# Binder mutations against a FAD-binding FR-type domain-containing protein

The target is a FAD-binding FR-type domain-containing protein from Gammaproteobacteria.

Target sequence: MSKKPSSRVLTVIDTQQLTPNMQRISFQADDLSDFPSDAAGGYIKLLFTEQGNTDISQLATDERPKMRTYTIRHLRQAINQLDVDFVRHEHLNMSDNSKGCNNSIGGFAAAWSQSVSTGDTISIAGPGMIKPANINTDWYFLVADMTALPALSAQLTKLPRAASGYAVIEINHQDDKQTLVKPEGIDVIWVVANEAKTNLLTQVKALTWQQGEVSVWCACEFSDMRALRVYFRNEKSVDKDNIYISSYWKTGCTEDGHKIAKRDDNEAEDSLAKERLQS

Starting binder sequence: MEEELKEDLVDLAIEMDWNVVAFGLSDKASKELSKEVEELYGLEGFIDEFVEMLEERYERIKKGEGEFAWFTEDQKKAEEIAEKYLKEKIKK

Backbone model:
């Protein structure tokens, strides 16, 4: 007799509106003892059917669920709990492109988070870990938008107590500012989208470079990521061992469409690398 | 650049780990994943090596020689595999 597929199931035990555009959902699991103790700042994948349903027990044995990546904001491993922060999709509306790109699939997790109740369940995969900031440098330059703010928040708690530098964070509304646990020497600069000078890059470029080696940690929207990559890697020549830059999403695209955009970007860089080798 | 693509490949391995554990990858699903990886990343043989890694991990767990699901050591192994295939792609 074959076993049904096993999955890790989370049960919603609390929801909390942190800011107008950020909601925290707290989950209870049966057992999280196999998670790395430092998994906060890493990620899990929320599982859905093709129709956006969280009951995956109806999947055929060769059907793959739709997976949506979210940051582990907090891990309370001793009591088998974790928190995930969800950005409100409708308030990130710098454009209506999310409706046009994938108005049925792109909204599964956001829609679910808006309607969830205590006792609701969801299956997950993971966890996955992301590269931490290099802590063997003289100062820090961290950059995020709201989608990456949970991961940046976890990174801030991992910095040395004496760390100094900047955390530049783009938010959707002035009321989306949060109090962050961080070293006193890290200056937090909030950038409100859709105001004059709404460009994350412009704010980053305005900050005075400090002396010594910098550690860069940057996670944001694809277009912002590409501009920041040029600034940090090319203009400021930050050592690749001191830099983490990743895009978490692309305006108007699902997670799947975002992967295509990343592939095309890497092919352009590969062509440039091959040209250098031929010289 | 290569780091972001490496992240995507490691992320795919995490997705495959769940599928391998929960469902056992069918020949059809394996072929579909291999075609998807070839189309998205231009890599050949990558899926087979990740499946081999995952099967070896579960054989150790079944024997009581390991207790962790996806963990720092697994992620490091997945990163090494991803780097290997990315370097071979560049040479071609």
């Amino acid at each position: 007799m074959s076993k049904k597929p096993s999955s890790r199931v989370l049960t919603v035990i609390d929801t909390q509106q942190l800011t107008p555009n950020m909601q925290r959902i707290s989950f209870q699991a049966d057992d999280l003892s196999d998670f790395p103790s430092d998994a906060a700042g890493g990620y899990i994948k929320l599982l859905f059917t093709e129709q956006g349903n969280t009951d995956i027990s109806q999947l055929a044995t060769d059907e793959r669920p739709k997976m949506r990546t979210y940051t582990i904001r907090h891990l309370r491993q001793a009591i088998n709990q974790l928190d995930v922060d969800f950005v409100r999709h409708e308030h990130l509306n710098m454009s209506d492109n999310s409706k046009g790109c994938n108005n049925s699939i792109g909204g599964f997790a956001a829609a679910w988070s808006q309607s969830v109740s205590t006792g609701d369940t969801i299956s997950i995969a993971g966890p996955g870990m992301i590269k931490p900031a290099n802590i063997n440098t003289d100062w820090y330059f961290l950059v995020a938008d709201m989608t990456a703010l949970p991961a940046l928040s976890a990174q801030l708690t991992k910095l040395p107590r004496a760390a100094s530098g900047y955390a530049v964070i783009e938010i959707n509304h002035q009321d989306d500012k949060q109090t962050l646990v961080k070293p006193e020497g890290i200056d937090v600069i909030w950038v409100v989208a859709n105001e004059a000078k709404t460009n994350l890059l412009t704010q980053v470029k305005a900050l005075t470079w400090q002396q010594g080696e910098v550690s860069v940690w940057c996670a944001c929207e694809f277009s912002d990521m590409r501009a920041l990559r040029v600034y940090f890697r090319n203009e400021k020549s930050v050592d690749k061992d001191n830099i983490y830059i990743s895009s978490y999403w692309k305006t108007g695209c699902t997670e799947d469409g975002h992967k295509i955009a990343k592939r095309d970007d890497n092919e352009a860089e590969d062509s440039l690398a091959k040209e250098r080798l031929q010289s | 650049m290569e780091e972001e693509l490496k992240e995507d490949l490691v992320d795919l391995a995490i997705e495959m780990d769940w599928n391998v554990v929960a469902f056992g990858l069918s020949d059809k699903a394996s072929k579909e994943l291999s075609k998807e990886v070839e189309e998205l990343y231009g890599l050949e043989g990558f899926i087979d090596e990740f499946v081999e890694m995952l099967e070896e991990r579960y054989e150790r767990i079944k024997k009581g020689e390991g207790e962790f699901a996806w963990f720092t050591e697994d992620q490091k192994k997945a990163e090494e595999i991803a780097e290997k295939y990315l370097k071979e792609k560049i040479k071609k």

All structures here are computer models, and every effect on binding is predicted from them rather than measured.

## Asparagine 19 to leucine, phenylalanine 23 to serine

In the binder's first helix, Asn19 grazes target Arg64, Pro65 and Met67, while Phe23 rests against target Leu59. What happens when the first becomes hydrophobic and the second small and polar?

Predicted binding is greatly reduced, and the variant has no reliable placement on the target. Losing the ring against Leu59 may contribute. The start remains the working design, which changes only when a variant scores above it.

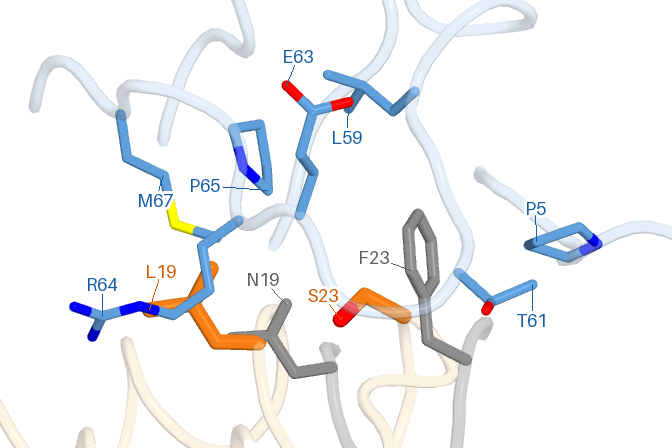
Asparagine 19 to leucine and phenylalanine 23 to serine, overlaid on the earlier pose, with old side chains gray, new ones orange and target residues, including Leu59 and Arg64, blue. Throughout, dashed lines are the polar contacts of just the one model drawn; some don't hold up in repeat predictions, and the text doesn't count them.

## Glutamate 4 to asparagine, leucine 33 to glutamate

Binder Glu4, in helix 1, hydrogen-bonds to target Ser247 and lies against Lys262, close to the like-charged Asp265. Binder Leu33, in helix 2, contacts target Arg64. How does removing one acid and adding another play out?

The result is a large predicted loss, with no dependable pose. Asparagine may be too short to reach Ser247, and glutamate may replace leucine's packing poorly despite complementing arginine's charge.

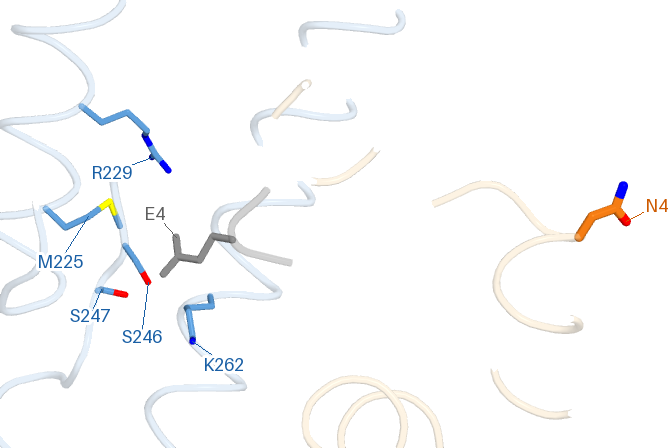
Glutamate 4 to asparagine, overlaid on the earlier pose beside target Arg229, Ser247 and Lys262.

## Methionine 1 to histidine, phenylalanine 23 to alanine

The binder's terminal Met1 lies against target Arg229, Arg233 and Glu269, and its Phe23 meets target Leu59. What do histidine and alanine do here?

The variant scores far below the working design and cannot be placed with confidence. Alanine, like serine earlier, removes the ring at position 23, a plausible shared cause that neither round isolates.

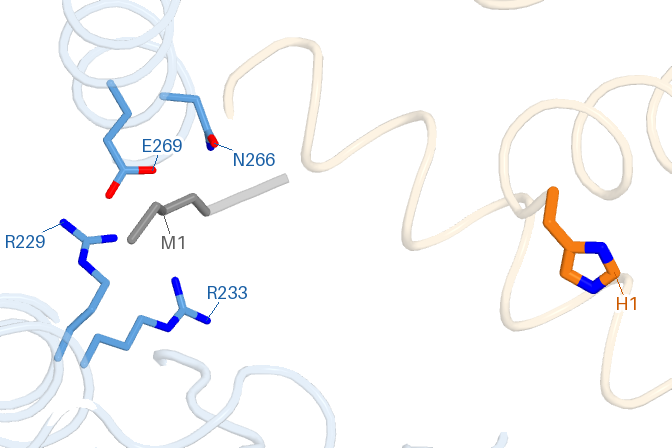
Methionine 1 to histidine, overlaid on the earlier pose near target Arg229, Arg233 and Glu269.

## Glutamate 4 to lysine, leucine 33 to valine

Binder Glu4 sits near both Lys262 and Asp265 of the target, and binder Leu33 touches target Arg64. What follows from reversing the charge and shortening the hydrophobic side chain?

The pair is expected to reduce affinity sharply, and the new contacts are uncertain. Lysine could attract Asp265, but repulsion from Lys262 or valine's shorter reach may outweigh that.

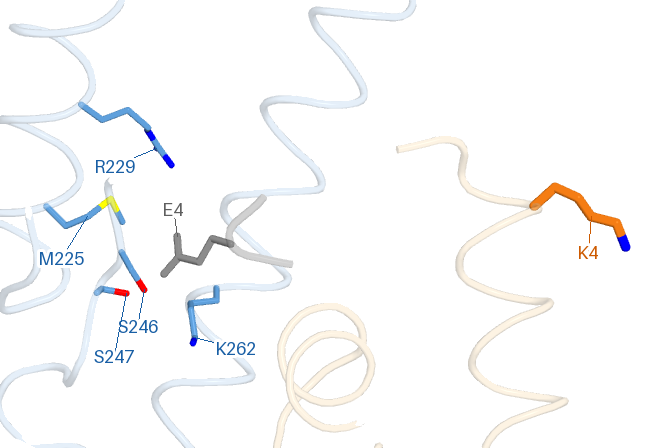
Glutamate 4 to lysine, overlaid on the earlier pose beside target Arg229, Ser247 and Lys262.

## Valine 20 to alanine, tryptophan 70 to isoleucine

Binder Val20, in helix 1, has no consistent target contact, and the binder's loop residue Trp70 only brushes target Pro127. Does shrinking them matter?

Predicted binding is much reduced, leaving no trustworthy pose. The contacts do not explain this; these side chains may support the binder's own fold.

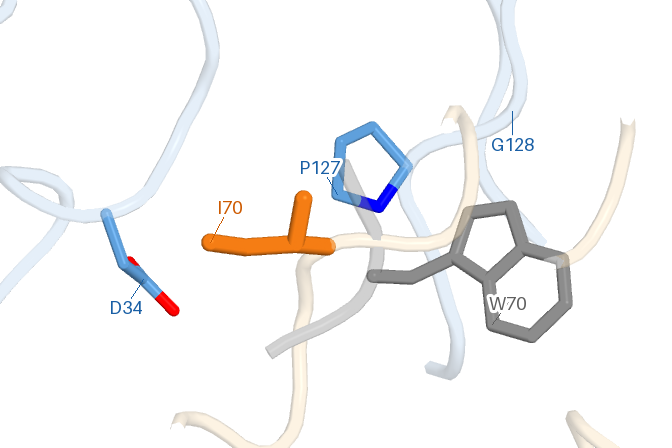
Tryptophan 70 to isoleucine, with target Asp34, Pro127 and Gly128.

## Methionine 1 to threonine, leucine 5 to threonine

Binder Met1 contacts target Arg229, Arg233 and Glu269, while binder Leu5, in helix 1, leans on target Asn266. How do two threonines compare?

They bring a large predicted loss and an unresolved placement. Short, polar threonine perhaps covers less of this helical target surface.

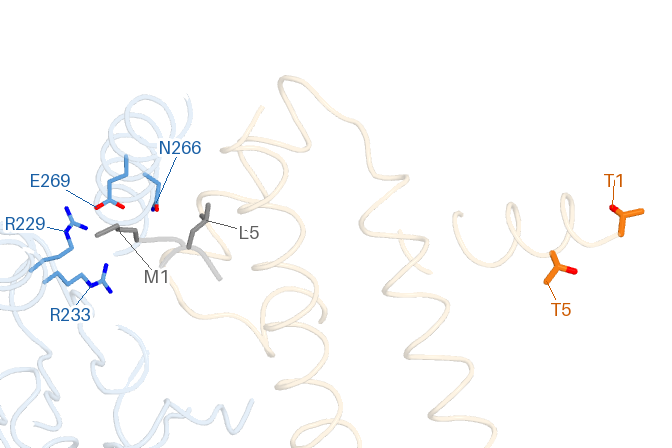
Methionine 1 and leucine 5 to threonine, overlaid on the earlier pose near target Arg229, Arg233 and Asn266.

## Glutamate 3 to phenylalanine, glutamine 75 to glutamate

Binder Glu3, in helix 1, skims target Lys131. Binder Gln75, in helix 4, touches target Met129 and hydrogen-bonds to its backbone. What comes of adding a ring and relocating a negative charge?

This variant scores far below the working design, without a convincing pose. Glutamate lacks glutamine's hydrogen-bond donor and phenylalanine forfeits charge attraction to Lys131, so either could be responsible.

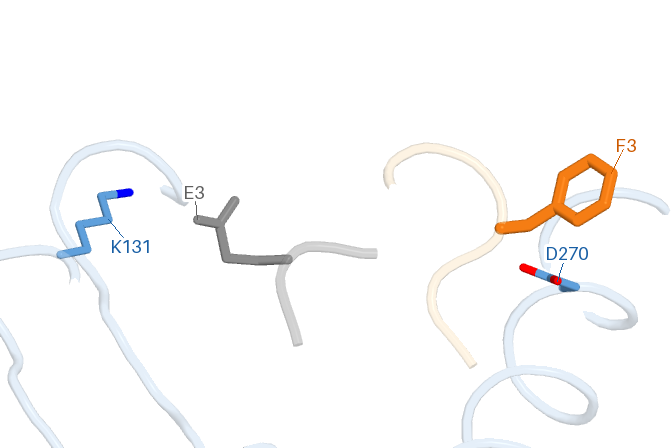
Glutamate 3 to phenylalanine, overlaid on the earlier pose with target Lys131 and Asp270.

## Glutamate 7 to lysine, isoleucine 90 to aspartate

From helix 1, binder Glu7 hydrogen-bonds to target Tyr244 and Ser246. Binder Ile90, in helix 4, scarcely reaches target Asp270 and Lys274. How are the new charges received?

Predicted binding is heavily reduced, and no clear arrangement emerges. Lysine cannot accept hydrogen bonds from the two hydroxyls, a likely cost, though aspartate might also unsettle helix 4.

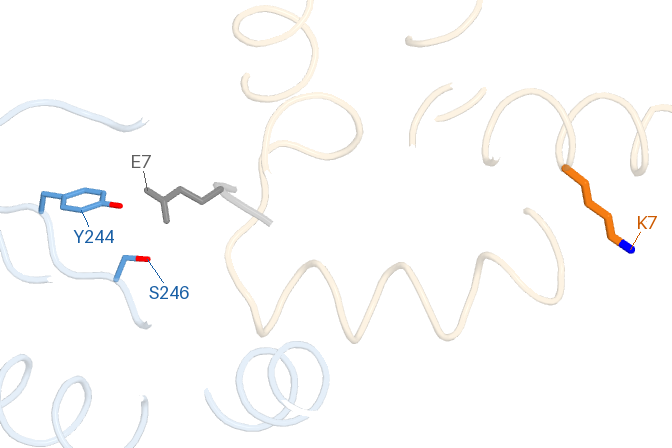
Glutamate 7 to lysine, overlaid on the earlier pose facing target Tyr244 and Ser246.

## Isoleucine 14 to glycine, glutamine 75 to glutamate

Binder Ile14, in helix 1, sits against target Tyr43, and binder Gln75 bonds to the backbone of target Met129. What if one loses its side chain and the other becomes acidic?

A large predicted loss follows, with the pose in doubt. Glycine probably removes packing and loosens the helix, but its effect cannot be separated from glutamate's.

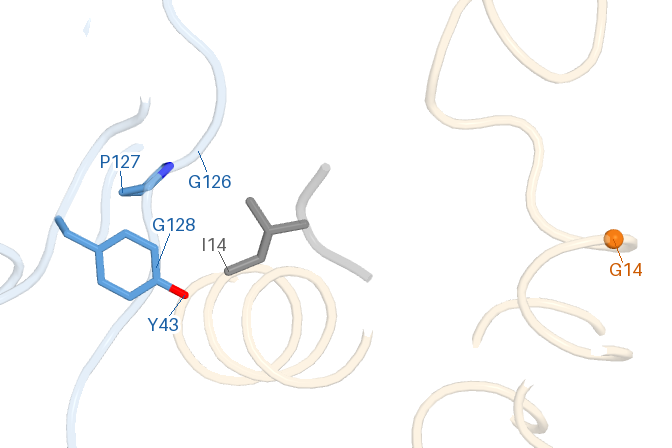
Isoleucine 14 to glycine, overlaid on the earlier pose near target Tyr43 and Pro127.

## Leucine 5 to glutamine, glutamine 75 to isoleucine

Binder Leu5 touches target Asn266, and binder Gln75 engages target Met129. What is the effect of exchanging their hydrophobic and polar characters?

Predicted binding is reduced, less severely than in earlier rounds, although placement remains unreliable. Isoleucine gives up side-chain hydrogen bonding but might suit a neighboring methionine better than glutamate does.

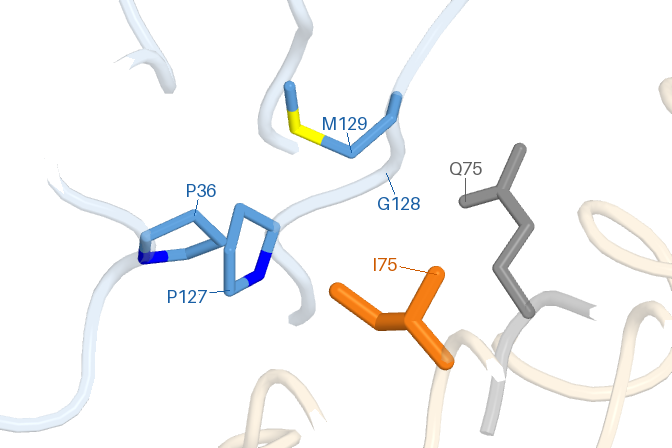
Glutamine 75 to isoleucine, with target Pro36, Pro127 and Met129.

## Methionine 1 to phenylalanine, glutamate 15 to aspartate

Binder Met1 meets target Arg229, Arg233 and Glu269. Binder Glu15, in helix 1, touches target Met67 and forms salt bridges with Lys45 and Lys259. How do mutations that preserve charge fare?

They are expected to reduce affinity greatly, and yield no credible pose. Aspartate may be too short to bridge both lysines, or the rigid ring may fit poorly at position 1.

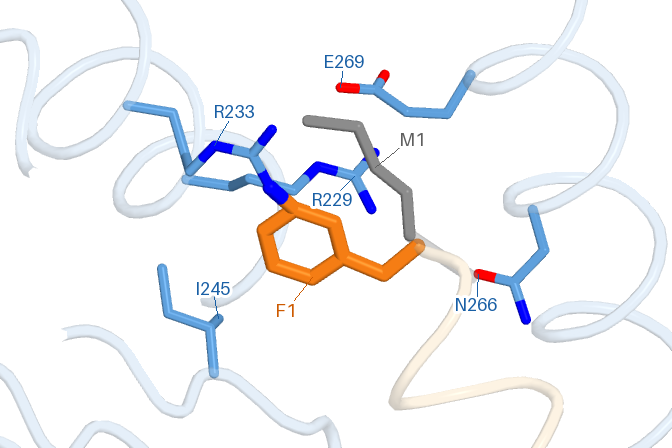
Methionine 1 to phenylalanine, among target Arg229, Arg233 and Glu269.

## Glutamate 67 to lysine, phenylalanine 71 to serine

Glu67 and Phe71 share a binder loop, each making glancing contact with target Asp34. What do a positive charge and a small polar side chain change?

Predicted binding is greatly improved, and both mutations enter the working design. Lys67 settles against Asp34, while Ser71 grazes target Met129. Binder Phe68 gains contact with target Ser7 and a backbone hydrogen bond to Asp34. Replacing a like charge may let the loop approach, though no salt bridge appears, and removing the bulky ring could also help.

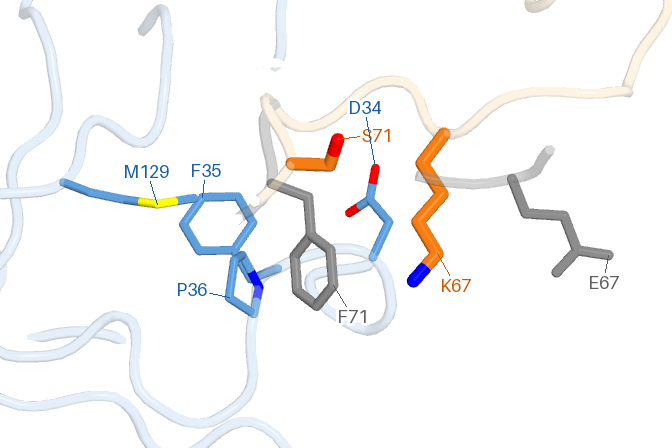
Glutamate 67 to lysine and phenylalanine 71 to serine, with target Asp34 and Met129.

## Leucine 5 to proline, aspartate 8 to glutamate

Early in helix 1, binder Leu5 contacts target Asn266, and binder Asp8 lies against target Lys262 in a salt bridge. What results from a proline and a longer acid?

There is a predicted gain, and both are carried forward. Binder Pro5 keeps the Asn266 contact and Glu8 the bridge. New salt bridges join binder Glu3 to target Lys131 and binder Asp11 to target Lys259. Meanwhile, binder Tyr58 loses contact with target Pro5, and binder Phe68 gives up target Arg8 and its bond to Asp34. Proline is often tolerated near a helix's start, and the pair may shift the helix toward better charge pairing.

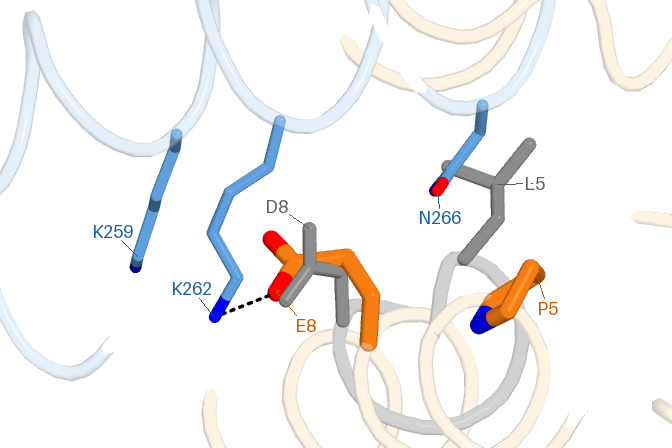
Leucine 5 to proline and aspartate 8 to glutamate, with target Lys259, Lys262 and Asn266.

## Tryptophan 18 to isoleucine, phenylalanine 68 to histidine

Binder Trp18, in helix 1, nestles among target Leu47, Ile56, Pro65, Met67 and Ala125. The binder's loop residue Phe68 touches target Ser6. How do smaller replacements perform?

They score far below the working design, with no secure placement. Isoleucine is hydrophobic but probably cannot span the patch that tryptophan covers; histidine may add to the cost.

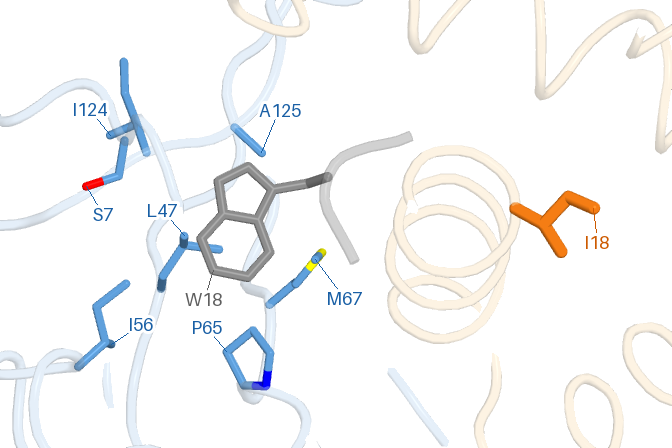
Tryptophan 18 to isoleucine, overlaid on the earlier pose among target Leu47, Ile56, Pro65 and Met67.

## Glutamate 3 to tyrosine, glutamate 7 to phenylalanine

Binder Glu3 now pairs with target Lys131, and binder Glu7 hydrogen-bonds to target Tyr244 and Ser246. What happens when both become aromatic?

Predicted binding is reduced. Tyr3 lies against Lys131 and Tyr244 and hydrogen-bonds to the lysine's backbone, while Phe7 meets target Ile130 and Lys131. Target Tyr43 gains packing from binder Asp11 but loses it from Ile14. The new contacts apparently fail to repay the lost salt bridge and hydroxyl bonds.

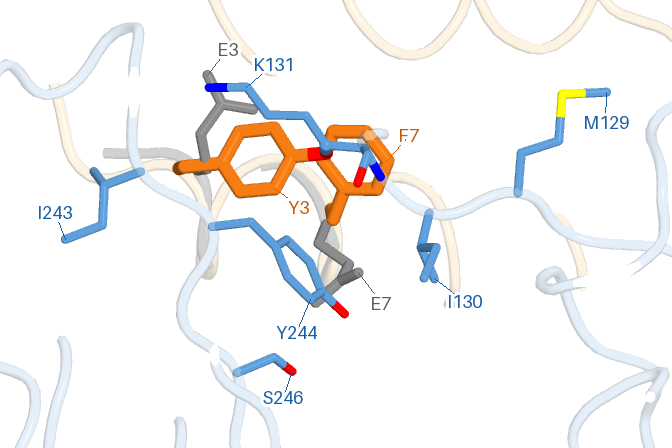
Glutamate 3 to tyrosine and glutamate 7 to phenylalanine, with target Ile130, Lys131, Tyr244 and Ser246.

## Tryptophan 18 to aspartate, glutamine 75 to glutamate

Binder Trp18 covers the patch around target Leu47 and Met67, and binder Gln75 rests on target Met129. How do acids fare at these positions?

The predicted loss is large, and the pose is undetermined. Like isoleucine, aspartate removes the broad ring, and it would also bring charge to a nonpolar surface. That is a likely cause, though glutamate 75 may share the blame.

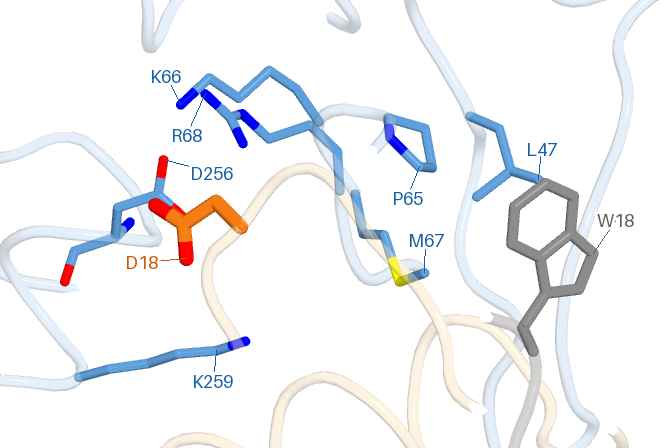
Tryptophan 18 to aspartate, overlaid on the earlier pose near target Leu47, Pro65 and Met67.

## What the target wants from a binder

The best design of the series scores far above the start. It carries leucine 5 to proline, aspartate 8 to glutamate, glutamate 67 to lysine and phenylalanine 71 to serine.

Final binder sequence: MEEEPKEELVDLAIEMDWNVVAFGLSDKASKELSKEVEELYGLEGFIDEFVEMLEERYERIKKGEGKFAWSTEDQKKAEEIAEKYLKEKIKK

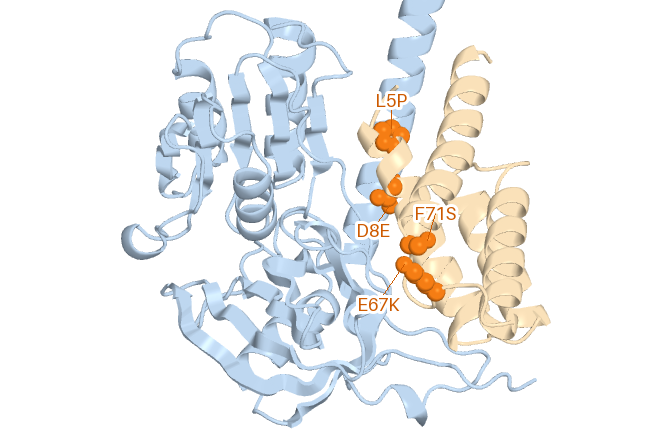
The final complex, with the target pale blue, the binder pale orange and side chains that differ from the start as orange spheres.

The predictions favor an acidic face on the binder's first helix. Glu3 pairs with target Lys131, Glu4 with Arg229, Glu8 with Lys262, and both Asp11 and Glu15 with Lys45 and Lys259, while Glu7 hydrogen-bonds to target Tyr244 and Ser246. Further along, they favor sizable hydrophobic side chains: Ile14 against target Tyr43, Trp18 across the nonpolar patch, Phe23 by target Leu59, and Leu33 against target Arg64. Binder Lys67 with Ser71 is preferred in the loop facing target Asp34, as is Pro5 with Glu8 in helix 1.

Because every round changes two residues, individual preferences remain inferences. Overall, the predictions argue against removing, reversing or shortening the helix's interface acids, trimming its hydrophobic contacts, placing an acid at binder position 75, or assuming that residues with little target contact, such as Val20 and Trp70, are free to shrink.